How does a binder grip a surface where charged side chains, which prefer water, lie beside greasy ones that prefer burial? That was the problem posed to a nanobody by this site on Holliday junction resolvase.

The target sequence was: MTKTPSYVLGRAREHSLRYKLIREGWFCIRCQGSAGGMPSANIKPVDLIAVRKGAVSFIQVSKRLNDISDEERKELRRLGRKYGARPVIAYKIGNDWMMKSIR

The starting nanobody was: QVQLQESGGGLVQAGGSLRLSCAASGSIDDIDRMGWYRQAPGKQRELLASILILGLTNYADSVKDRFTISRDNAKNTVYLQINSLKPEDTAVYYCNSRIDDDDDPALDYWGQGTQVTVSS

A model of the two together, with the target as the first chain:
């Protein structure tokens, strides 16, 4: 039968990471932006916001590290600098999460 | 560049425990992942546990219930608690740090290793 659509898999990935971050003690919310919706200014710069005492991270979530475009990375970095949040790309290798700071 | 110094290894009887420490210095703000590996004679180095920049941890199945990785950010130190040790755990244990870069290959820094010897 048909495979699960990619936007559903992306949303599931975001929820999975969000729950793991909550277990690690982060207040973590998903930002609006779904398949079929248009992010403002043509770029959806942040998928998750994670907050803890003294720390804020803006997180972009992808299946693979290289799925995040140069333009998206630049915007994530810009917002991180502007608001004092650590810009992070989270992605998977096999079943393991990986994370990369964008500076 | 990153410097890593392991400590805490030694000789221990089977069933015992050790806490390994890895102190990081240098360009530590750029580190994306820290991890512990081990290498027994005649075997390949294997990843045991890692800790990511937001505190998520990954473990090899072989050690999942016995080993715990943790980090003290104030001391820039990562720990590996190794419990219920078996003679098979005898190896040199290495600390690793990884810095990923968009434009360059990932950079891995290694400590010199600390010997863990488990007697029966």
């Amino acid at each position: 039968m048909t495979k699960t659509p990619s936007y559903v898999l992306g949303r599931a990935r975001e929820h999975s990471l969000r729950y793991k971050l909550i277990r690690e003690g982060w207040f973590c919310i998903r930002c609006q932006g779904s398949a079929g919706g248009m992010p403002s200014a043509n770029i959806k710069p942040v998928d998750l916001i994670a907050v803890r005492k003294g720390a804020v991270s803006f997180i972009q979530v992808s299946k693979r590290l290289n799925d995040i475009s140069d333009e998206e990375r630049k915007e994530l970095r810009r917002l991180g600098r502007k608001y004092g949040a650590r810009p992070v790309i989270a992605y998977k290798i096999g079943n393991d999460w990986m994370m990369k700071s964008i500076r | 560049q990153v410097q890593l110094q392991e400590s805490g290894g030694g000789l221990v009887q089977a069933g015992g425990s050790l806490r390994l420490s890895c102190a990081a210095s240098g360009s530590i703000d750029d580190i994306d992942r820290m991890g512990w590996y081990r290498q027994a004679p005649g075997k390949q180095r294997e990843l045991l546990a890692s800790i990511l920049i937001l505190g998520l941890t990954n473990y090899a199945d072989s050690v999942k219930d016995r080993f715990t990785i943790s980090r003290d950010n104030a001391k820039n130190t990562v720990y590996l608690q190794i419990n219920s040790l078996k003679p098979e755990d005898t190896a040199v244990y290495y600390c690793n740090s990884r810095i990923d870069d968009d434009d360059d290959p990932a950079l891995d820094y290694w400590g010199q290793g600390t010997q863990v010897t488990v007697s029966s």

All structures and binding outcomes here were computed rather than measured. Numbering ran sequentially along each chain, without an antibody scheme, and each candidate was built from and compared with the best so far, the working design.

The binding prediction for the first candidate, M34->V in CDR1, was a gain. Neither side chain held a steady target contact, so any effect was presumably indirect. Binder D30 switched its salt bridge from target R103 to R86, and binder D32 added a hydrogen bond to target S101. The edit was kept.

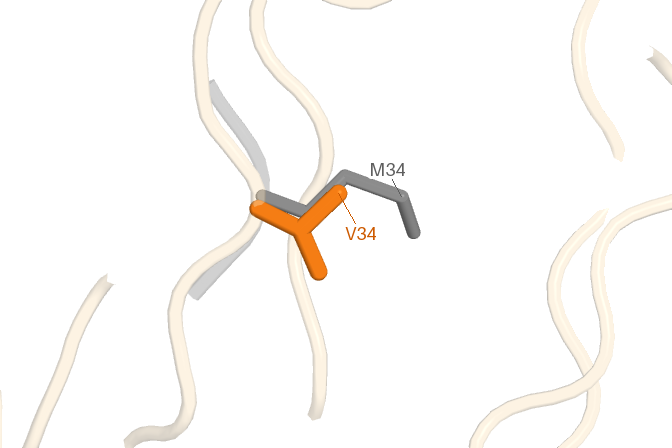
M34->V, with the old side chain gray and the new orange; target residues, blue elsewhere, were too distant to draw. Only one of the repeated predictions is pictured each time, with dashes for its possible hydrogen bonds; the text follows the consensus of the predictions, so the two can differ.

The interaction made by the N58->Y candidate, edited in CDR2, was predicted to lose much of its strength. Asparagine had rested against target D96 and hydrogen-bonded to the backbone of W97. Tyrosine did neither, suggesting that its ring could not stand in for a compact amide.

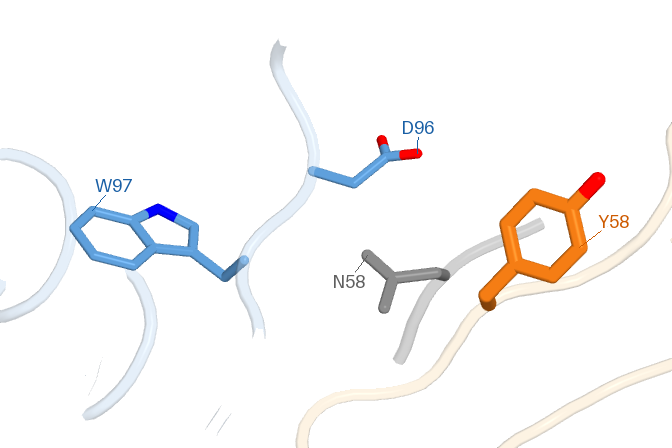
N58->Y beside target D96 and W97.

Together, D32->E, L54->G and D101->K, one in each binding loop, strongly disfavored predicted binding. Binder D32 had bonded to target S101 and R103, while binder L54 had nestled among target L21, W26, S57, I59 and M99. Glycine would forfeit that hydrophobic packing, but the candidate could not be placed reliably, leaving the cause open.

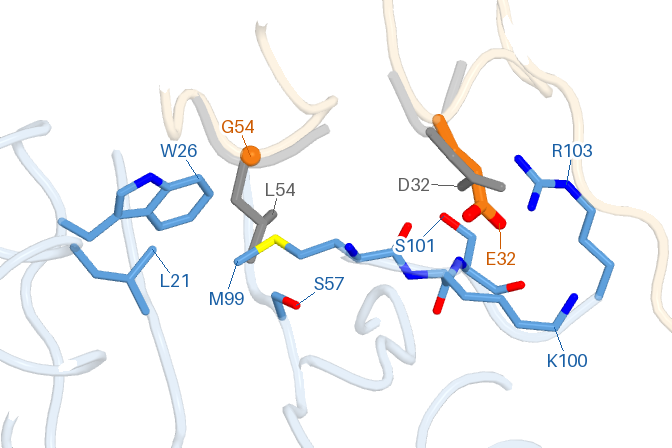
L54->G and D32->E overlaid on the earlier pose, near target W26, M99 and R103.

With D32->H in CDR1 and D102->L in CDR3, modelled affinity was far lower. Histidine kept the hydrogen bond to the target S101 backbone but lost the salt bridge to R103. Leucine traded bridges to target R73, R77 and K100 for contact with L65. Removing acids from such basic surroundings was the likely cost.

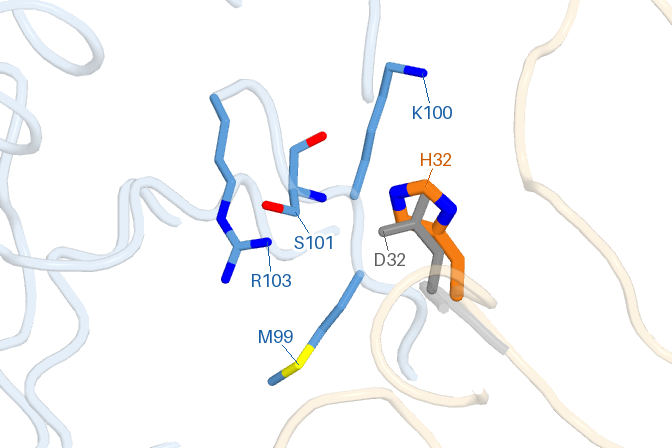
D32->H beside target K100, S101 and R103.

Versus the working design, the CDR3 candidate R98->L, D100->I and D101->Y was predicted to bind better. Binder I100 preserved the backbone hydrogen bond to target K100, which needed no acidic side chain, and added one to R103. Binder L98 and Y101 only grazed the target, while binder R33 settled against target M98. No edit could be credited alone, and all were carried forward.

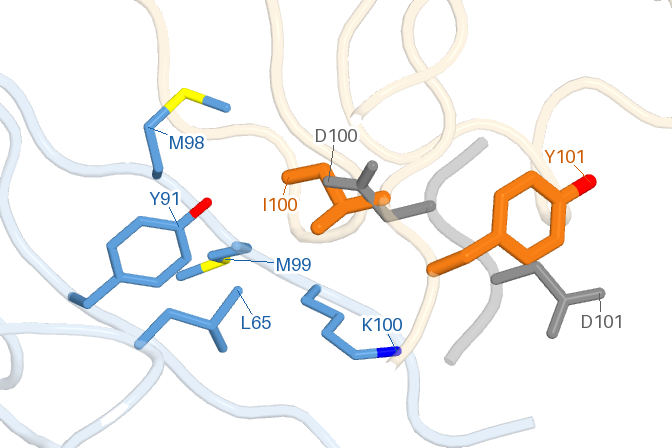
D100->I and D101->Y near target Y91, M98 and K100.

D108->Y, further along CDR3, probably made no difference to computed binding. Neither residue steadily engaged the target, and the aspartate stayed.

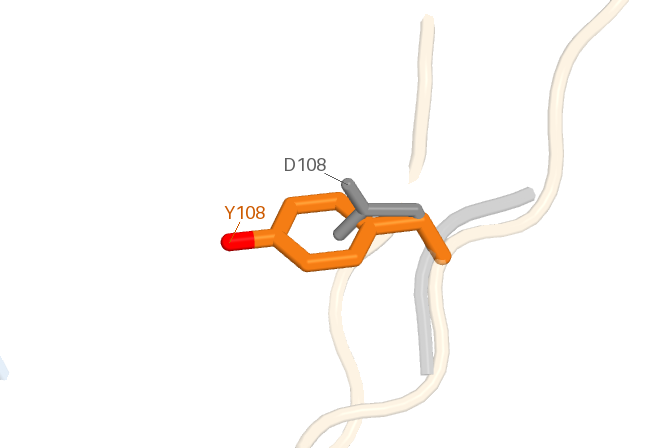
D108->Y, with no target residue near enough to draw.

For I99->E, also in CDR3, the prediction was a large loss. Isoleucine had merely brushed target R103, and glutamate found no lasting partner. Yet binder D32 lost its bridge to target R103, and binder D102 its bridges to target R77 and K100. Perhaps isoleucine had supported the loops that presented those acids.

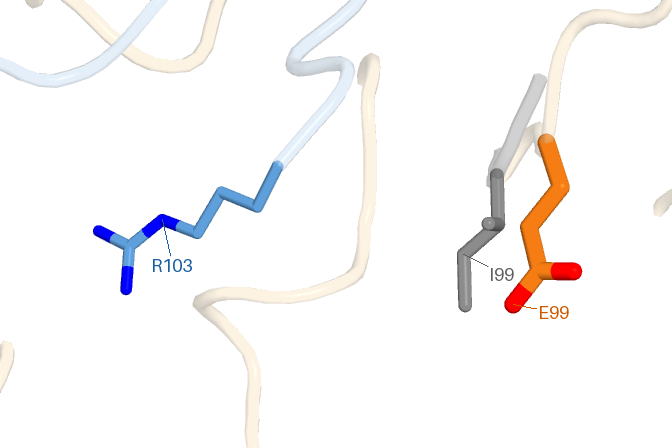
I99->E near target R103.

The modelled interaction weakened sharply with L52->V and G55->Y in CDR2. Leucine had spanned target W97, M98 and M99, whereas the shorter valine reached only M99. Tyrosine met target R52, but salt bridges to target K100 and R103 disappeared elsewhere, and the new contact apparently could not compensate.

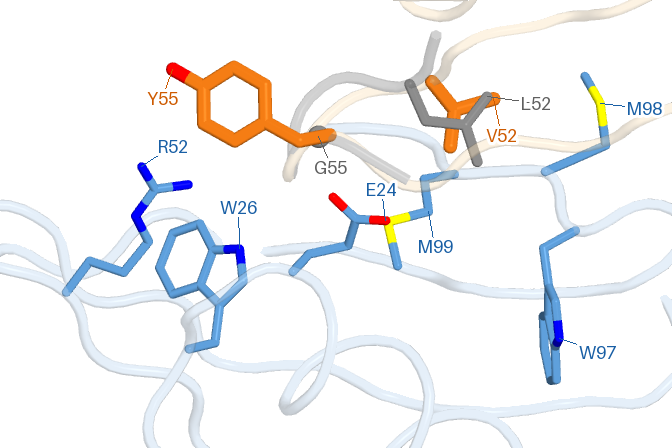
L52->V and G55->Y with target E24, R52 and W97 through M99.

Pairing R33->I in CDR1 with N58->D in CDR2 heavily disfavored binding in the calculation. The original residues had leaned on target M98 and D96, respectively. An aspartate facing target D96 might have been repelled, but no dependable pose emerged to support that idea.

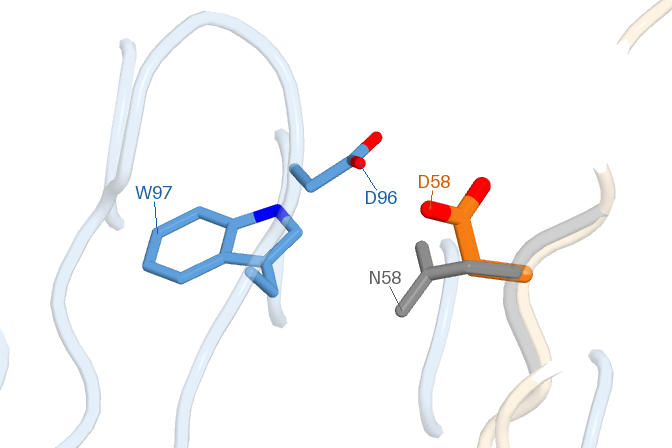
N58->D overlaid on the earlier pose, beside target D96 and W97.

The expected affinity of the D30->W, G55->R and D102->W candidate, edited in every loop, was far lower. Binder D30 had made a backbone hydrogen bond to target R103, and binder D102 had paired with target R73, R77 and K100. Tryptophan could not replace those salt bridges, although the new arrangement was too uncertain to interpret.

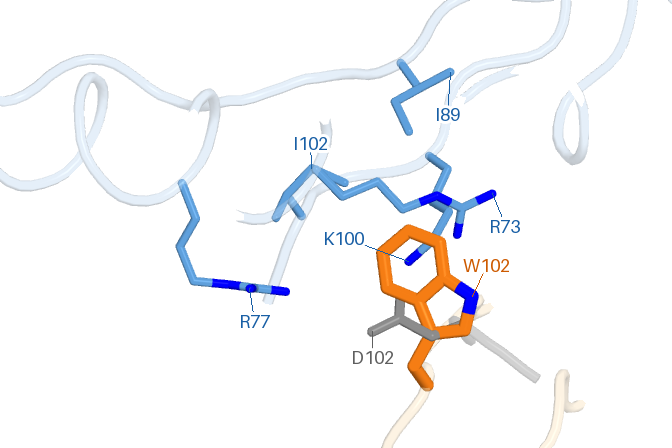
D102->W overlaid on the earlier pose, near target R73, R77 and K100.

Against the working design, R33->M in CDR1 with G55->H in CDR2 was predicted to bind worse. Methionine retained arginine's contact with target M98, and histidine gained a hydrogen bond to target R52. The contacts did not explain the decline.

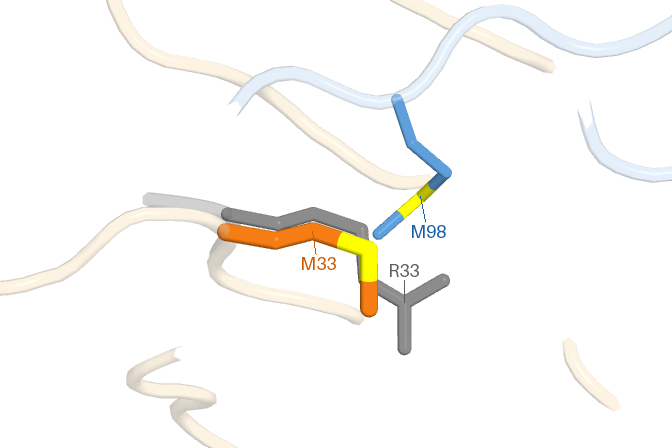
R33->M beside target M98.

L52->F alone, in CDR2, was expected to impair binding severely. Phenylalanine still touched target M98 and M99 but lost W97, and binder R33 let go of target M98. Greasiness was apparently insufficient: this strand seemed to suit leucine's branched shape better than a flat ring.

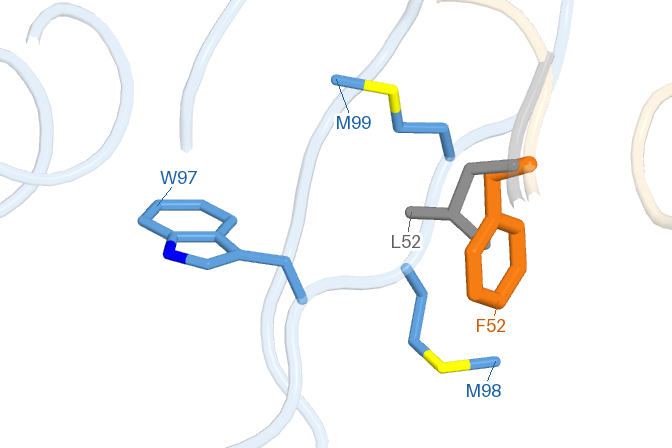
L52->F against target W97, M98 and M99.

The computed verdict on I53->T and L54->Y in CDR2, with I99->G in CDR3, was a large loss. Binder I53 had lain against target R86 and M99, and binder L54 in the patch around target W26. Added polarity, bulk or loop flexibility could each have contributed, but there was no trustworthy pose to distinguish them.

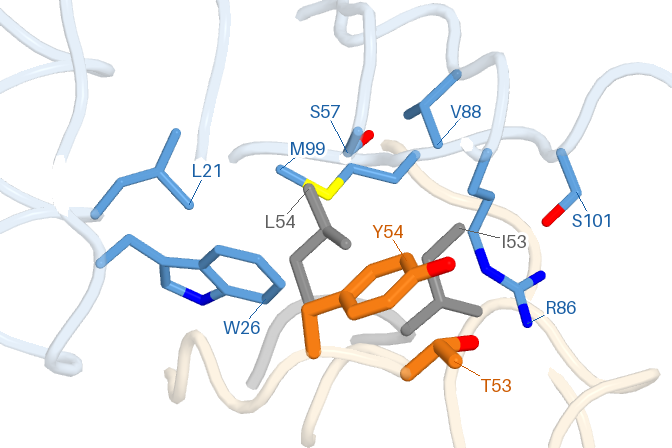
L54->Y and I53->T overlaid on the earlier pose, near target W26, R86 and M99.

The interaction of the candidate carrying I31->W in CDR1 and I100->F in CDR3 lost predicted strength. Tryptophan gave up a faint touch on target R103. Phenylalanine reached target M99 but lost the backbone hydrogen bond to K100, and binder D102 parted from target R73. The larger rings may have displaced the loops.

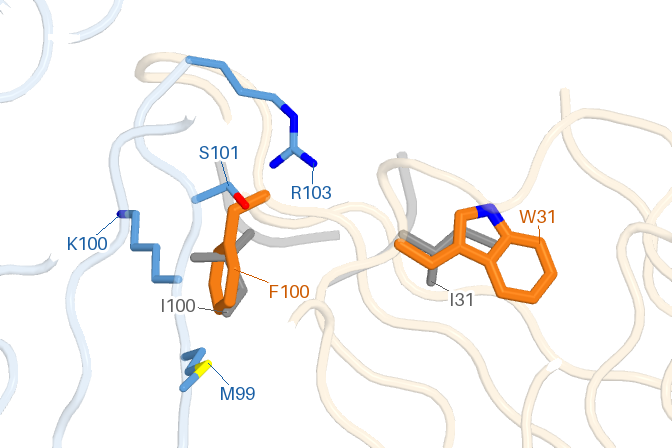
I100->F and I31->W near target M99, K100 and R103, with the old binder overlaid on the new pose.

G55->R in CDR2, joined by I100->W and Y101->I in CDR3, disfavored modelled binding. Arginine reached target E24 but also approached the like charge of target R52. Tryptophan lacked isoleucine's backbone bond to target K100, and binder D102 lost its bridges to target R73 and K100. Both repulsion and bulk were plausible causes.

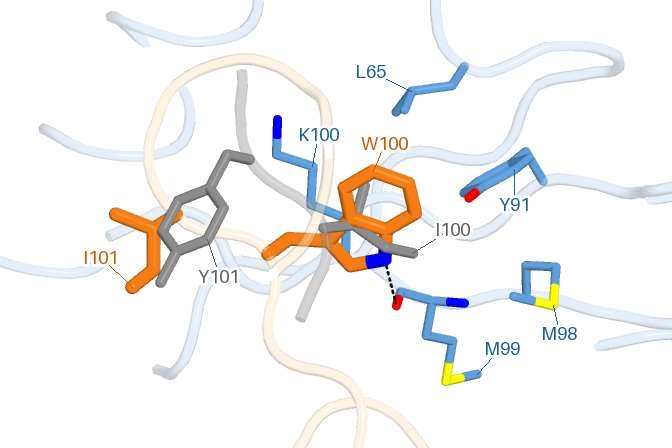
I100->W and Y101->I near target Y91, M98 and K100.

Predicted affinity was lower with I31->M and D32->E in CDR1 plus L52->V in CDR2. The longer acid exchanged bonds to target S101 and R103 for bonds to Y91 and K100. Valine again lost target W97 and M98, a packing deficit that the new polar contacts may not have covered.

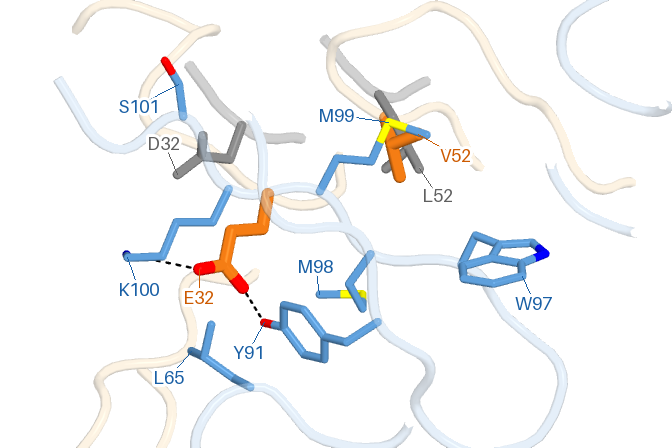
D32->E and L52->V with target Y91 and W97 through S101.

Compared with the working design, L54->I in CDR2 with P105->K in CDR3 was computed to bind better. Isoleucine kept only target W26 and M99 among leucine's partners, and lysine made no steady contact. Elsewhere, some contacts with target R103 lapsed, but binder D29 and D32 gained bridges to target R86 and K100, respectively, and binder T57 a backbone hydrogen bond to target K20. The benefit may have come from this resettling, and both edits were kept.

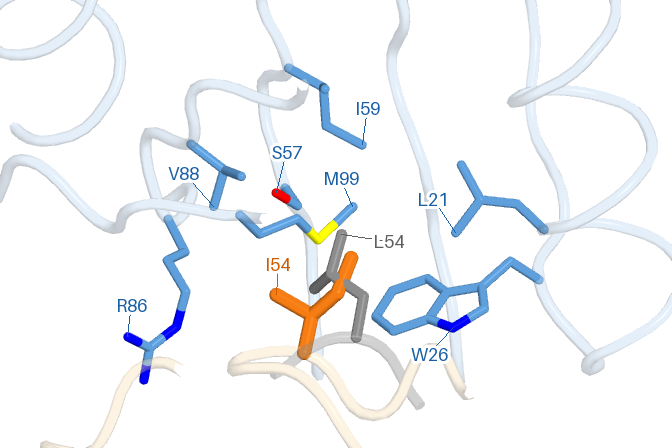
L54->I among target L21, W26, I59 and M99.

L52->F, G55->S and L56->P, all in CDR2, were predicted to impair binding greatly. Serine hydrogen-bonded to target W26 and R52, but phenylalanine again lost target W97, and proline surrendered target L21 and E24 while picking up M99. Poorer packing or a constrained backbone probably outweighed the added bonds.

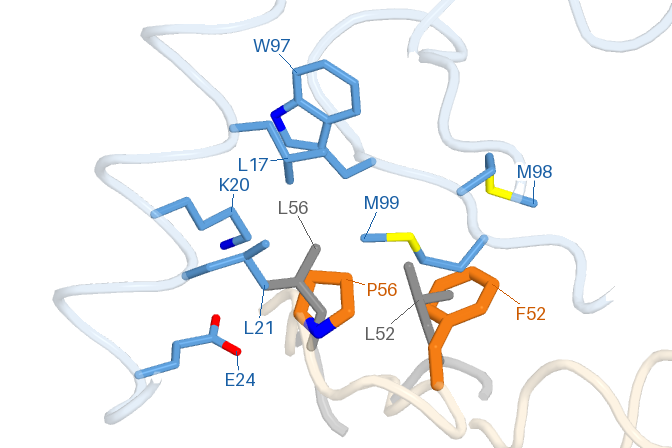
L56->P and L52->F near target K20, L21, E24 and W97 through M99.

The best design overall thus carried M34->V, L54->I, R98->L, D100->I, D101->Y and P105->K, and was predicted to bind far better than the start, with a confidently modelled interface.

Its sequence was: QVQLQESGGGLVQAGGSLRLSCAASGSIDDIDRVGWYRQAPGKQRELLASILIIGLTNYADSVKDRFTISRDNAKNTVYLQINSLKPEDTAVYYCNSLIIYDDDKALDYWGQGTQVTVSS

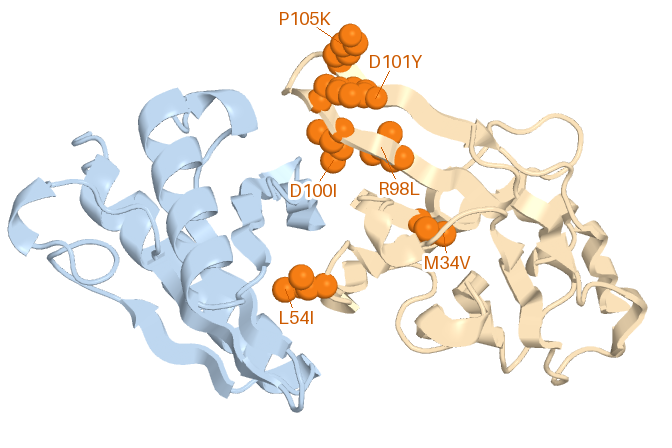
The final complex, with the target pale blue, the binder pale orange and side chains changed from the start as orange spheres.

So what did this target want? The predictions favored an aliphatic CDR2, with binder L52, I53, I54 and L56 covering target L21, W26 and the strand from W97 to S101, edged by hydrogen bonds from the small polar T57 and N58 of the binder. They favored acids at binder positions 29, 30 and 32, facing target R86, K100 and R103. In CDR3, I100 supplied a backbone bond to target K100, and D103 ended up against the target's R64 to N66. Binder D102 seemed worth keeping too, although its earlier salt bridges did not feature in the final interface.

The predictions argued against aromatic rings at binder positions 52 and 58, and glutamate at 99. Valine at 52, rings at 100 and replacements for G55 also fared poorly, though only ever alongside other edits. In these models, a new contact seldom paid for disturbing a side chain that already fitted.